# Side-chain swaps in a minibinder against an actinomycete cupin

A phenylalanine on a loop was the most distinctive residue of the site on this target, a cupin from Actinomycetes. Side chains from two helices of a 90-residue minibinder gathered around its ring.

Target: MTVTPIDLFASFIRLHQDGQVHAEQPVFDPGWDGWQLMAFHVETDADVHADYWEVHPDAEELVSCLTGGIRLYLRPEQPEEEEEEIRLAAGKAVIVPRGRWHRIELDAPGDIVSITLPRCSRLEKRTESDARASAPDPVGALDRPPVSEH

Starting binder: MEELREVVRKLKNGEGKFVENEERAKEIIDELVEEAKHGEIGDMEELEELLYQSARDFAELFAKEKDQDRRNRYYFLFKLARAAVNDIFH

Predicted complex (target, then binder):
């Protein structure tokens, strides 16, 4: 059997429980439930889709910064909390807990490797405020005196 | 937006492909999820098939694309389509 190099940035790497490792193109197969390793070269916050939250409900996720720098944010679980920032310099990684929504921003262009179990994974667009997202000014916030209206 | 809804309507009827509308793919997928959550989709089997086919199309583009920025975008669109299936059907 010939051993040939893999273009890490152009491959899905699937990690099988029986010890097999396959570098195949992405397959959306509802019956597939294995671990994936993905590598990304990223230059901007748009390249990491910093405006979306992501969650993996069925497993933890390894997120590593190989070169450059990233900031991983965990979405608050309580309304009064702020996003938790975990800064990763080159050579650092974090294990994102099962079911924690997270997003990434860049400190510097670089390379990211993640190991993810994508079953039941979800994405939500992050919004800065309800007024900016789509709705007119909320009428419910006007339970206070009408002086806020003209 | 009516123009967005017309693109969505055409795709649901098998006219065109997500890859032909990739600059709007995020908006289109978001609209489909919203419509499904509010019971505004008449044929849920057709919606599921559209989303599966969209994910396969983006995965194929990822495999063929040589530009790193476009590869990253196609992978994200693949994930977005997969997430939409999870939101609507699971």
């Amino acid at each position: 059997m010939t051993v040939t190099p893999i273009d890490l940035f152009a491959s899905f790497i699937r990690l099988h429980q029986d010890g097999q490792v396959h570098a195949e193109q992405p397959v959306f197969d509802p019956g597939w439930d294995g671990w994936q390793l993905m590598a990304f070269h990223v230059e901007t916050d748009a390249d990491v889709h910093a405006d979306y939250w992501e969650v993996h409900p069925d497993a933890e996720e390894l997120v590593s910064c190989l070169t450059g720098g990233i900031r991983l944010y965990l979405r608050p679980e309580q309304p009064e909390e702020e996003e938790e920032e975990i800064r990763l310099a080159a050579g650092k990684a974090v294990i994102v807990p099962r079911g924690r929504w997270h997003r990434i921003e860049l400190d510097a262009p670089g390379d990211i490797v993640s190991i993810t179990l994508p079953r039941c994974s979800r994405l939500e667009k992050r919004t800065e405020s309800d007024a900016r997202a789509s709705a007119p000014d909320p009428v419910g916030a006007l339970d206070r005196p009408p002086v806020s209206e003209h | 937006m009516e123009e967005l809804r017309e693109v969505v309507r055409k795709l649901k009827n098998g006219e065109g492909k997500f890859v032909e509308n990739e600059e709007r793919a995020k908006e289109i997928i978001d609209e489909l999820v919203e419509e499904a959550k509010h019971g505004e989709i008449g044929d849920m089997e057709e919606l599921e098939e559209l989303l599966y086919q969209s994910a396969r199309d983006f995965a194929e583009l990822f495999a063929k694309e040589k530009d790193q920025d476009r590869r990253n975008r196609y992978y994200f669109l693949f994930k977005l389509a997969r997430a939409a299936v999870n939101d609507i059907f699971h």

That residue, target Phe28, belonged to a largely nonpolar surface with Phe12, Pro26 and Met38. Binder helix 3 lay against this surface, while helix 4 also reached the target's charged Asp47, Glu54 and Arg122. All structures and changes in binding described here were computed, not measured. Each round was compared with the parent, the best design up to that point.

## Round 1

Phenylalanine in place of binder Tyr52 (helix 3) and leucine in place of Asp87 (helix 4) had a negative predicted effect. Phe52 kept target Phe28 but lost Pro30, and Leu87 only grazed target Arg122, where aspartate had formed a salt bridge. Both swaps removed polar groups, and their costs could not be separated.

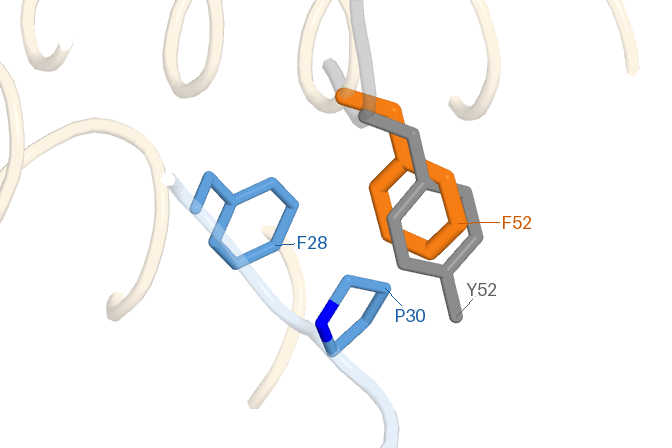
Phenylalanine in place of binder Tyr52 beside target Phe28 and Pro30, with the old side chain gray, the new one orange and target residues blue. In every panel, a dashed line is a polar contact in that particular model; only those that persist from model to model count as bonds in the text.

## Round 2

Valine in place of Ala83, on binder helix 4, left predicted affinity about the same. Valine rested against target Arg122 and Leu123 just as alanine had, so the extra bulk apparently fitted without adding anything useful. The parent kept alanine.

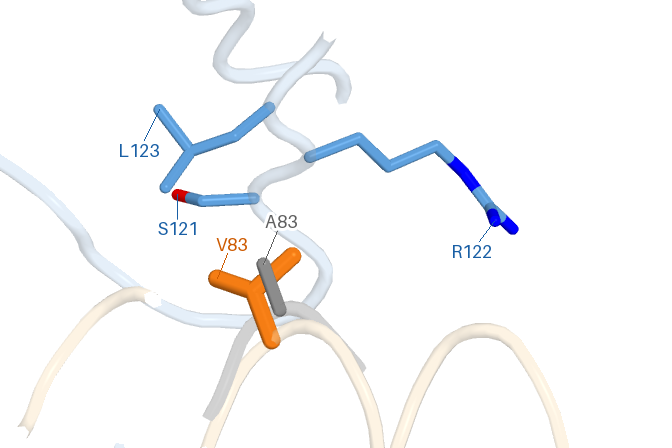
Valine in place of binder Ala83, with target Ser121, Arg122 and Leu123.

## Round 3

With arginine in place of Gln68 and tryptophan in place of Phe76, both on helix 4, the binder was about level with the parent by the score. Arg68 preserved the contact with target His41. Phe76 had touched target His49, Tyr52 and Leu123, whereas the larger tryptophan held only His49. Neither swap was retained.

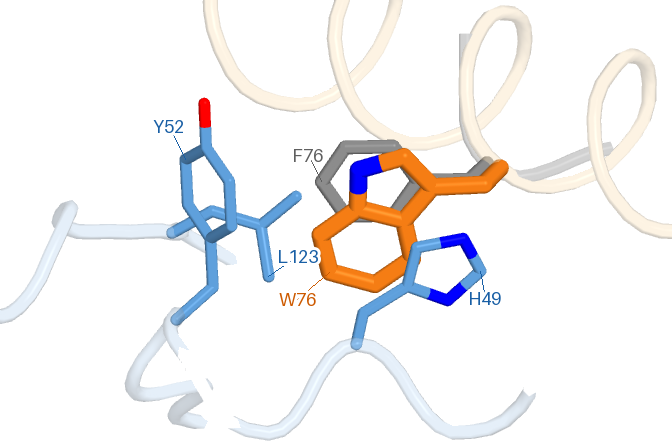
Tryptophan in place of binder Phe76, with target His49, Tyr52 and Leu123.

## Round 4

Isoleucine in place of both Gln68 and Phe76 in the binder had an essentially neutral predicted effect, and the parent stood. Ile68 still met target His41, while Ile76 exchanged the ring's partners for target Asp47 and Val48. Position 76 seemed to accept several sizeable hydrophobic side chains, aromatic or otherwise.

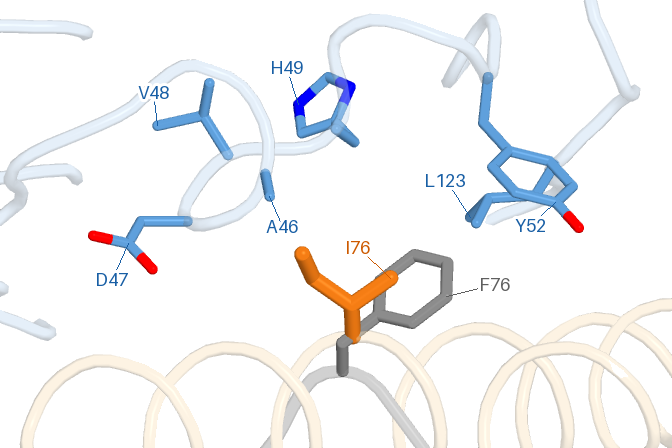
Isoleucine in place of binder Phe76, with target Asp47, Val48, His49, Tyr52 and Leu123.

## Round 5

Binder helix 4 received isoleucine in place of Lys79 and proline in place of Ala83, and predicted affinity decreased. Ile79 touched target Leu123 but could not replace lysine's salt bridge to target Glu54. Pro83 lost alanine's contacts with target Arg122 and Leu123, and nearby binder Asn86 let go of target Cys120 and Ser121. Proline lacks the backbone hydrogen a helix needs, so distortion, the missing charge or both may have been responsible.

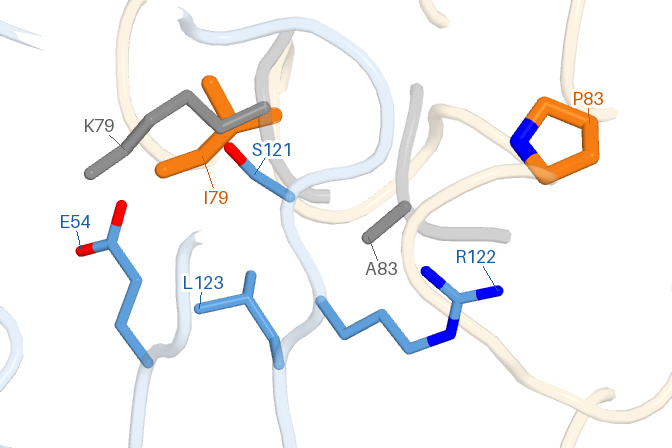
Isoleucine in place of binder Lys79 and proline in place of Ala83, with target Glu54, Ser121, Arg122 and Leu123.

## Round 6

Alanine in place of Arg73 and arginine in place of Leu80, both on helix 4, made the binder superior by the score, and it became the parent. Position 73 had no steady target contact before or after. Arg80 lay against target Leu123 as leucine had, something its long hydrocarbon stem allows. Binder Asp30 gained packing against target Tyr52, but the contacts did not clearly explain the gain or assign it to either swap.

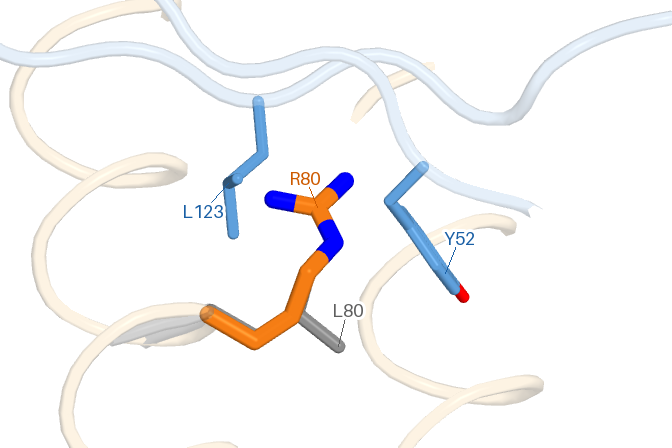
Arginine in place of binder Leu80, with target Tyr52 and Leu123.

## Round 7

Glutamate in place of Arg71, on binder helix 4, had a strongly negative predicted effect. Arginine had hydrogen-bonded to the backbone of target Phe9 and leaned on Ala10. The variant could not be placed reliably on the target, so its contacts were unknown. Glutamate is shorter, oppositely charged and unable to donate that bond, which plausibly removed an anchor.

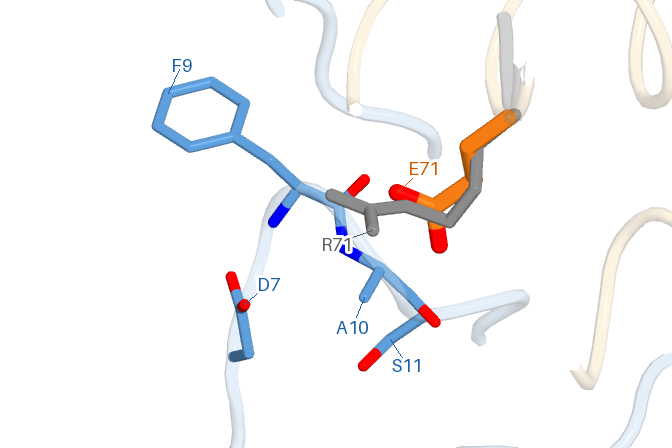
Glutamate in place of binder Arg71, laid onto the parent's pose, with target Asp7, Phe9, Ala10 and Ser11.

## Round 8

When the binder took lysine in place of Asp30 (helix 2) and glutamine in place of Asp87 (helix 4), predicted affinity decreased sharply. In the parent, Asp30 had hydrogen-bonded to target Tyr52 and Asp87 had paired with target Arg122. No trustworthy model of the new complex emerged. Lys30 might have been repelled by nearby target Lys125, but this round isolated neither swap.

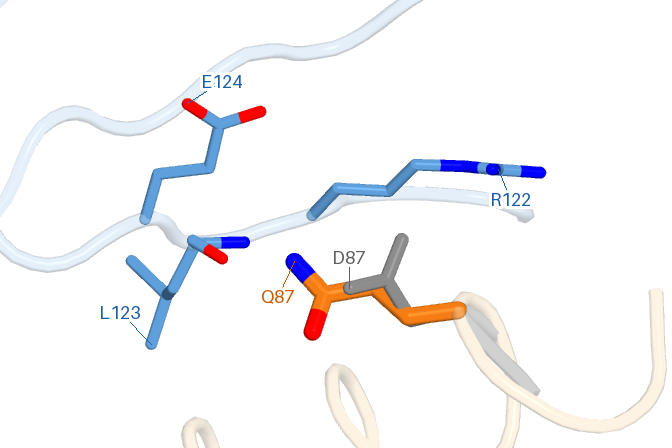
Glutamine in place of binder Asp87, laid onto the parent's pose, with target Arg122, Leu123 and Glu124.

## Round 9

A binder with serine in place of Lys26 (helix 2) and glutamate in place of Arg80 (helix 4) was far inferior by the score. Lys26 had only brushed target His49 and Tyr52, and serine made no lasting contact. Glu80 skimmed target Tyr52 and Leu123 without arginine's packing on the latter. Both swaps made the binder more negative, which may have been unwelcome at a site containing target Asp47 and Glu54.

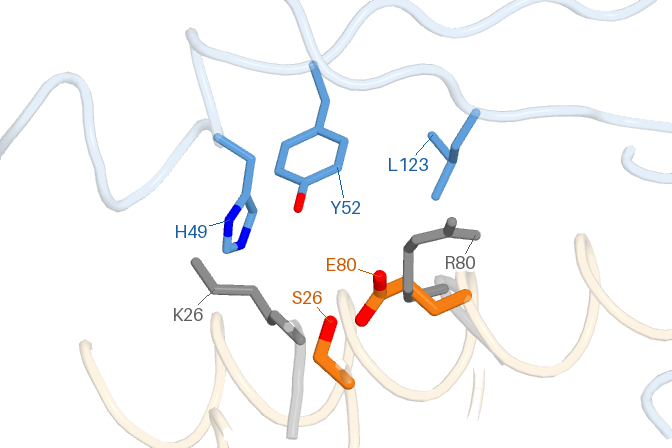
Glutamate in place of binder Arg80 and serine in place of Lys26, with target His49, Tyr52 and Leu123.

## Round 10

Lysine in place of Ala59, on binder helix 3, greatly decreased predicted affinity. Alanine's methyl group had sat against target Pro26, but the variant's position on the target was too uncertain to read contacts from. There was probably no room for a long, charged side chain against this nonpolar loop.

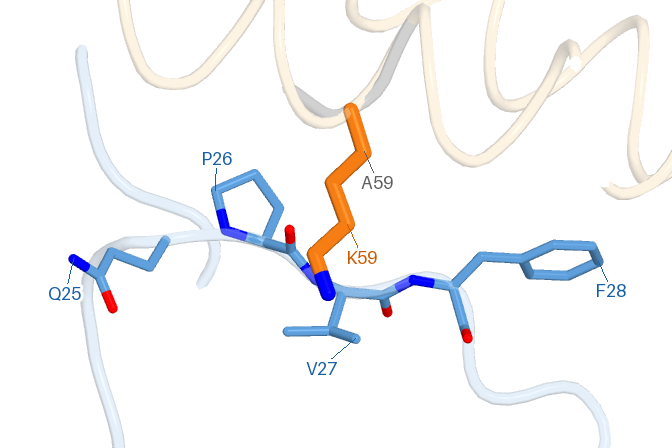
Lysine in place of binder Ala59, laid onto the parent's pose, with target Gln25, Pro26, Val27 and Phe28.

## Round 11

The predicted effect of methionine in place of Phe78, on binder helix 4, was positive, and the swap was carried forward. The parent's ring had touched only target Phe28, whereas methionine reached both Phe12 and Phe28. On helix 3, binder Arg56 gained contact with target Phe28, and binder Ala59 with target Val27 and Phe28. A flexible hydrophobic chain may have fitted between the target's rings more easily, letting the neighboring helix settle.

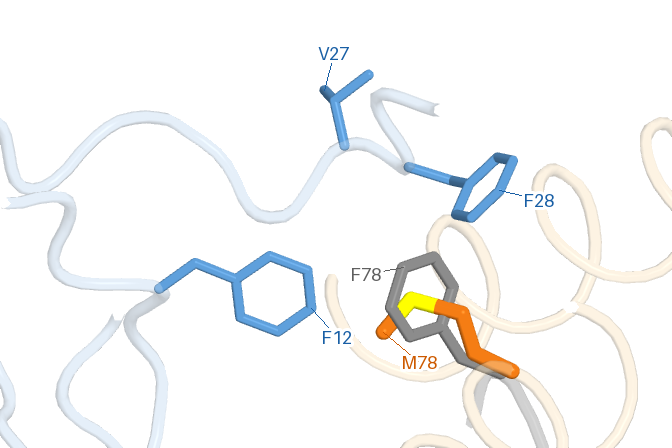
Methionine in place of binder Phe78, with target Phe12, Val27 and Phe28.

## Round 12

Isoleucine in place of Ala55 and leucine in place of Phe62, both on helix 3, left the binder inferior by the score. Ile55 lost alanine's contact with target Phe28 and scarcely reached Pro30. Leu62 kept target Phe12 and Pro26 but gave up Ala10. Added bulk at one position or reduced bulk at the other could have loosened the fit.

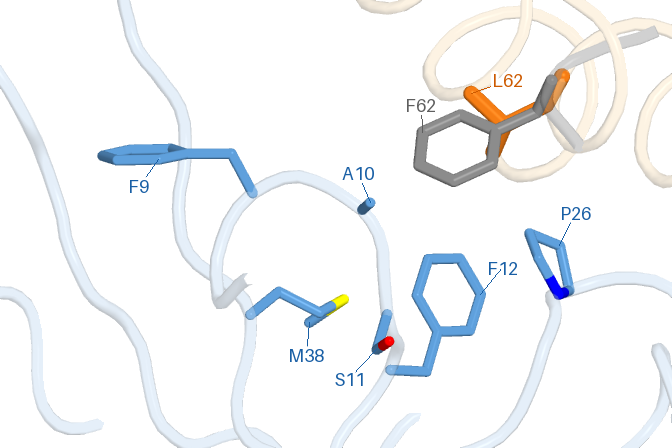
Leucine in place of binder Phe62, with target Ala10, Phe12, Pro26 and Met38.

## Round 13

With leucine in place of binder Tyr52 (helix 3) and glutamine in place of Ala73 (helix 4), predicted affinity hardly moved. Leu52 held target Phe28 but lost Pro30, while Gln73 hydrogen-bonded to target His49, which alanine had barely approached. The changes were either minor or offsetting, and the parent was unchanged.

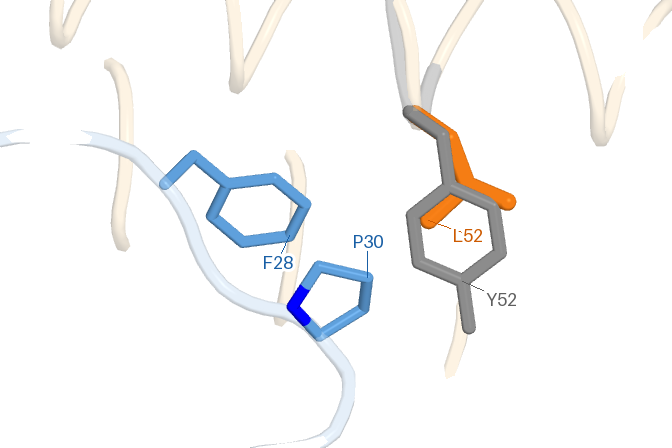
Leucine in place of binder Tyr52, with target Phe28 and Pro30.

## Round 14

Binder helix 4 took lysine in place of Asp69 and glutamine in place of Asp87, and predicted affinity increased. Asp69 had sat close to the like charge of target Asp47, whereas lysine formed salt bridges with target Glu43 and Asp47. Gln87 traded the salt bridge to target Arg122 for packing against it and a hydrogen bond to the backbone of Leu123. Turning repulsion into attraction was a plausible benefit, though the swaps were tested together. Both entered the parent.

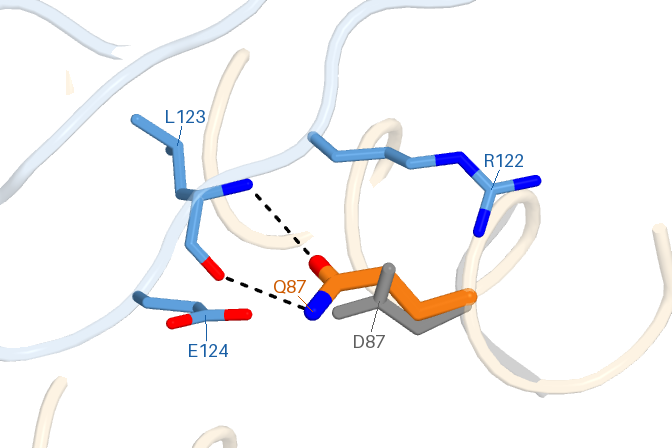
Glutamine in place of binder Asp87, with target Arg122, Leu123 and Glu124.

## Round 15

Isoleucine in place of binder Ala55 (helix 3), paired with aspartate in place of Asn72 (helix 4), had a large negative predicted effect. Ile55 kept its contact with target Phe28 this time. Asp72 lost asparagine's hydrogen bond to the backbone of target His41 and only grazed Phe40 and His41. Exchanging an amide donor for a charged acceptor was likely costly, although Ile55 may have contributed.

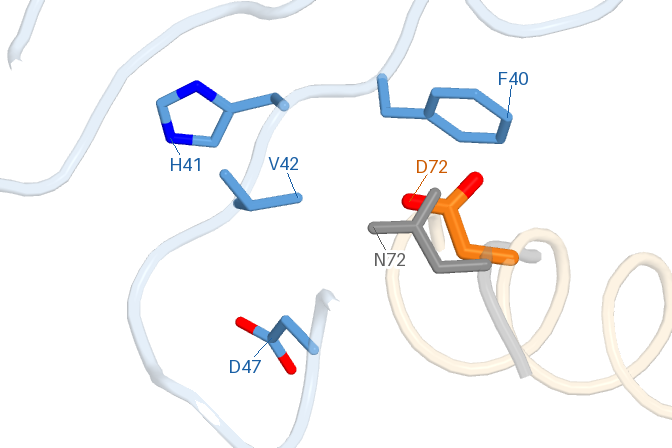
Aspartate in place of binder Asn72, with target Phe40, His41, Val42 and Asp47.

## Round 16

Glutamine in place of Glu22, on binder helix 2, roughly tied with the parent by the score and was not kept. Glutamate had hydrogen-bonded to target His49, and glutamine found no steady partner, suggesting that this bond contributed little.

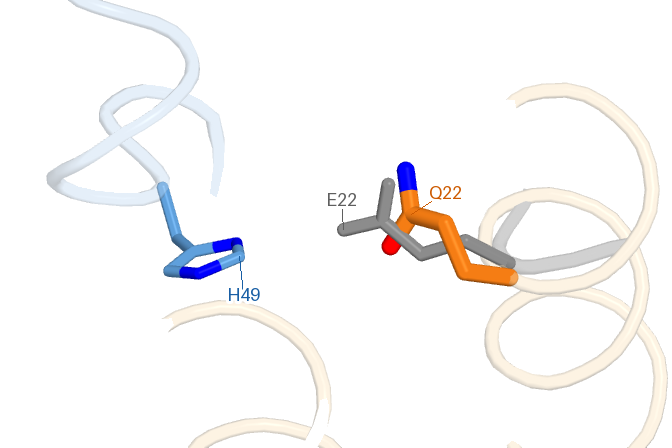
Glutamine in place of binder Glu22, with target His49.

## Round 17

Isoleucine in place of binder Val19 (helix 2) and aspartate in place of Gln87 (helix 4) produced no clear change in predicted affinity, so the parent stayed. Neither residue at position 19 steadily touched the target. Asp87 regained its salt bridge to target Arg122 and gave up the bond to the Leu123 backbone. The two arrangements seemed comparable, pointing indirectly to Lys69 for the gain in round 14 and Lys30 for the loss in round 8.

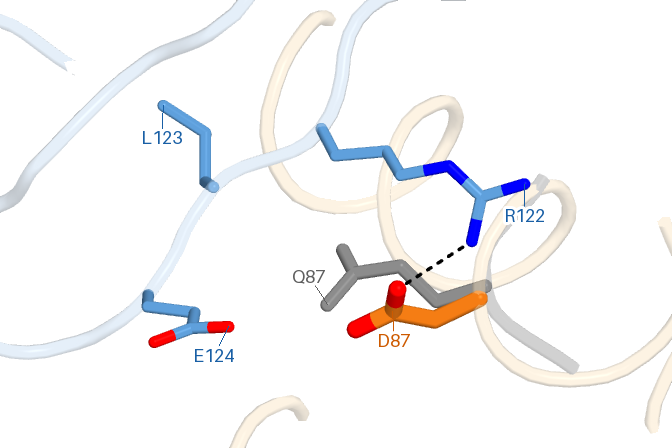
Aspartate in place of binder Gln87, with target Arg122, Leu123 and Glu124.

## Round 18

Carrying tyrosine in place of Asp30 (helix 2) and serine in place of Phe76 (helix 4), the binder was markedly inferior by the score. Tyr30 lay against target Lys125, abandoning aspartate's hydrogen bond and packing with target Tyr52. Of phenylalanine's contacts with target His49, Tyr52 and Leu123, the small, polar serine retained only a faint touch on His49. Both swaps thus withdrew from target Tyr52, which may explain the size of the loss.

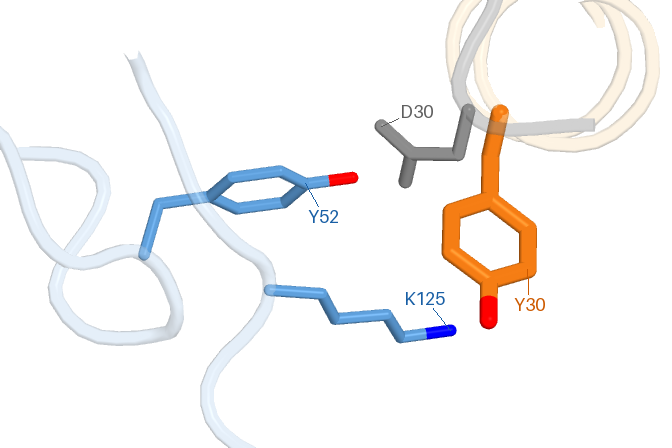
Tyrosine in place of binder Asp30, with target Tyr52 and Lys125.

## Round 19

Methionine in place of binder Asp30 (helix 2) and threonine in place of Phe62 (helix 3) decreased predicted affinity. Met30 also left target Tyr52 for Lys125. Thr62 kept target Pro26 but lost Ala10 and Phe12, presumably being too small to cover that surface. Either loss could have mattered.

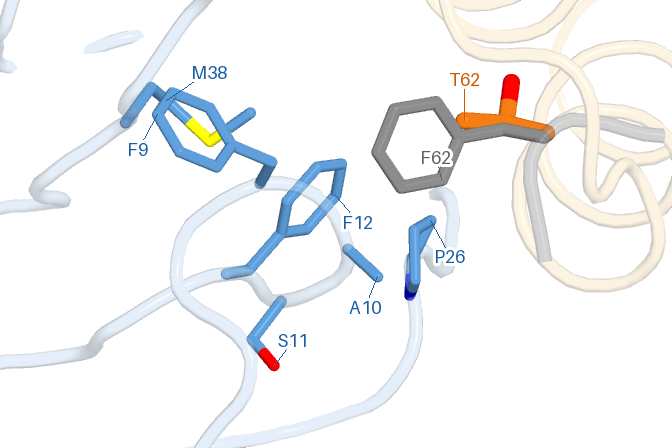
Threonine in place of binder Phe62, with target Ala10, Phe12, Pro26 and Met38.

## The final design and what the target favored

The best design was the parent established in round 14, which was far superior to the start by the score. It carried lysine in place of Asp69, alanine in place of Arg73, methionine in place of Phe78, arginine in place of Leu80 and glutamine in place of Asp87, and its interface was predicted with confidence.

Final binder: MEELREVVRKLKNGEGKFVENEERAKEIIDELVEEAKHGEIGDMEELEELLYQSARDFAELFAKEKDQKRRNAYYFLMKRARAAVNQIFH

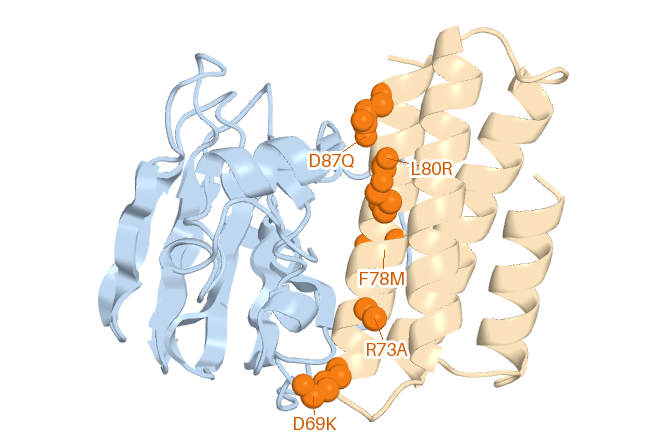
The whole final complex, with the target pale blue, the binder pale orange and side chains that differ from the start as orange spheres.

The predictions favored a close hydrophobic fit over target Phe12, Pro26 and Phe28. The binder supplied it with small alanines at 55 and 59, an aromatic ring at 62 and a flexible methionine at 78. Binder Tyr75 covered target Phe12, Met38 and Phe40 but was never varied. Position 76 accepted phenylalanine, tryptophan or isoleucine.

Around that core, the predictions favored binder Arg71 and Asn72 for hydrogen bonds to the target backbone, and binder Asp30 for one to target Tyr52. The preferred design also set Lys69 against target Glu43 and Asp47, Lys79 against target Glu54, and Arg80 along target Leu123. Aspartate and glutamine both served at binder position 87, while positions 22, 52 and 68 appeared tolerant, and 83 took alanine or valine.

The clearest things to avoid in the binder were glutamate at 71 and lysine at 59, each of which alone caused a large predicted loss. With less certainty, because the swaps came in pairs, the predictions also disfavored acids at 72 or 80, isoleucine at 55 or 79, proline at 83, leucine at 87, smaller residues at 62, serine at 26 or 76, and every replacement tried for Asp30.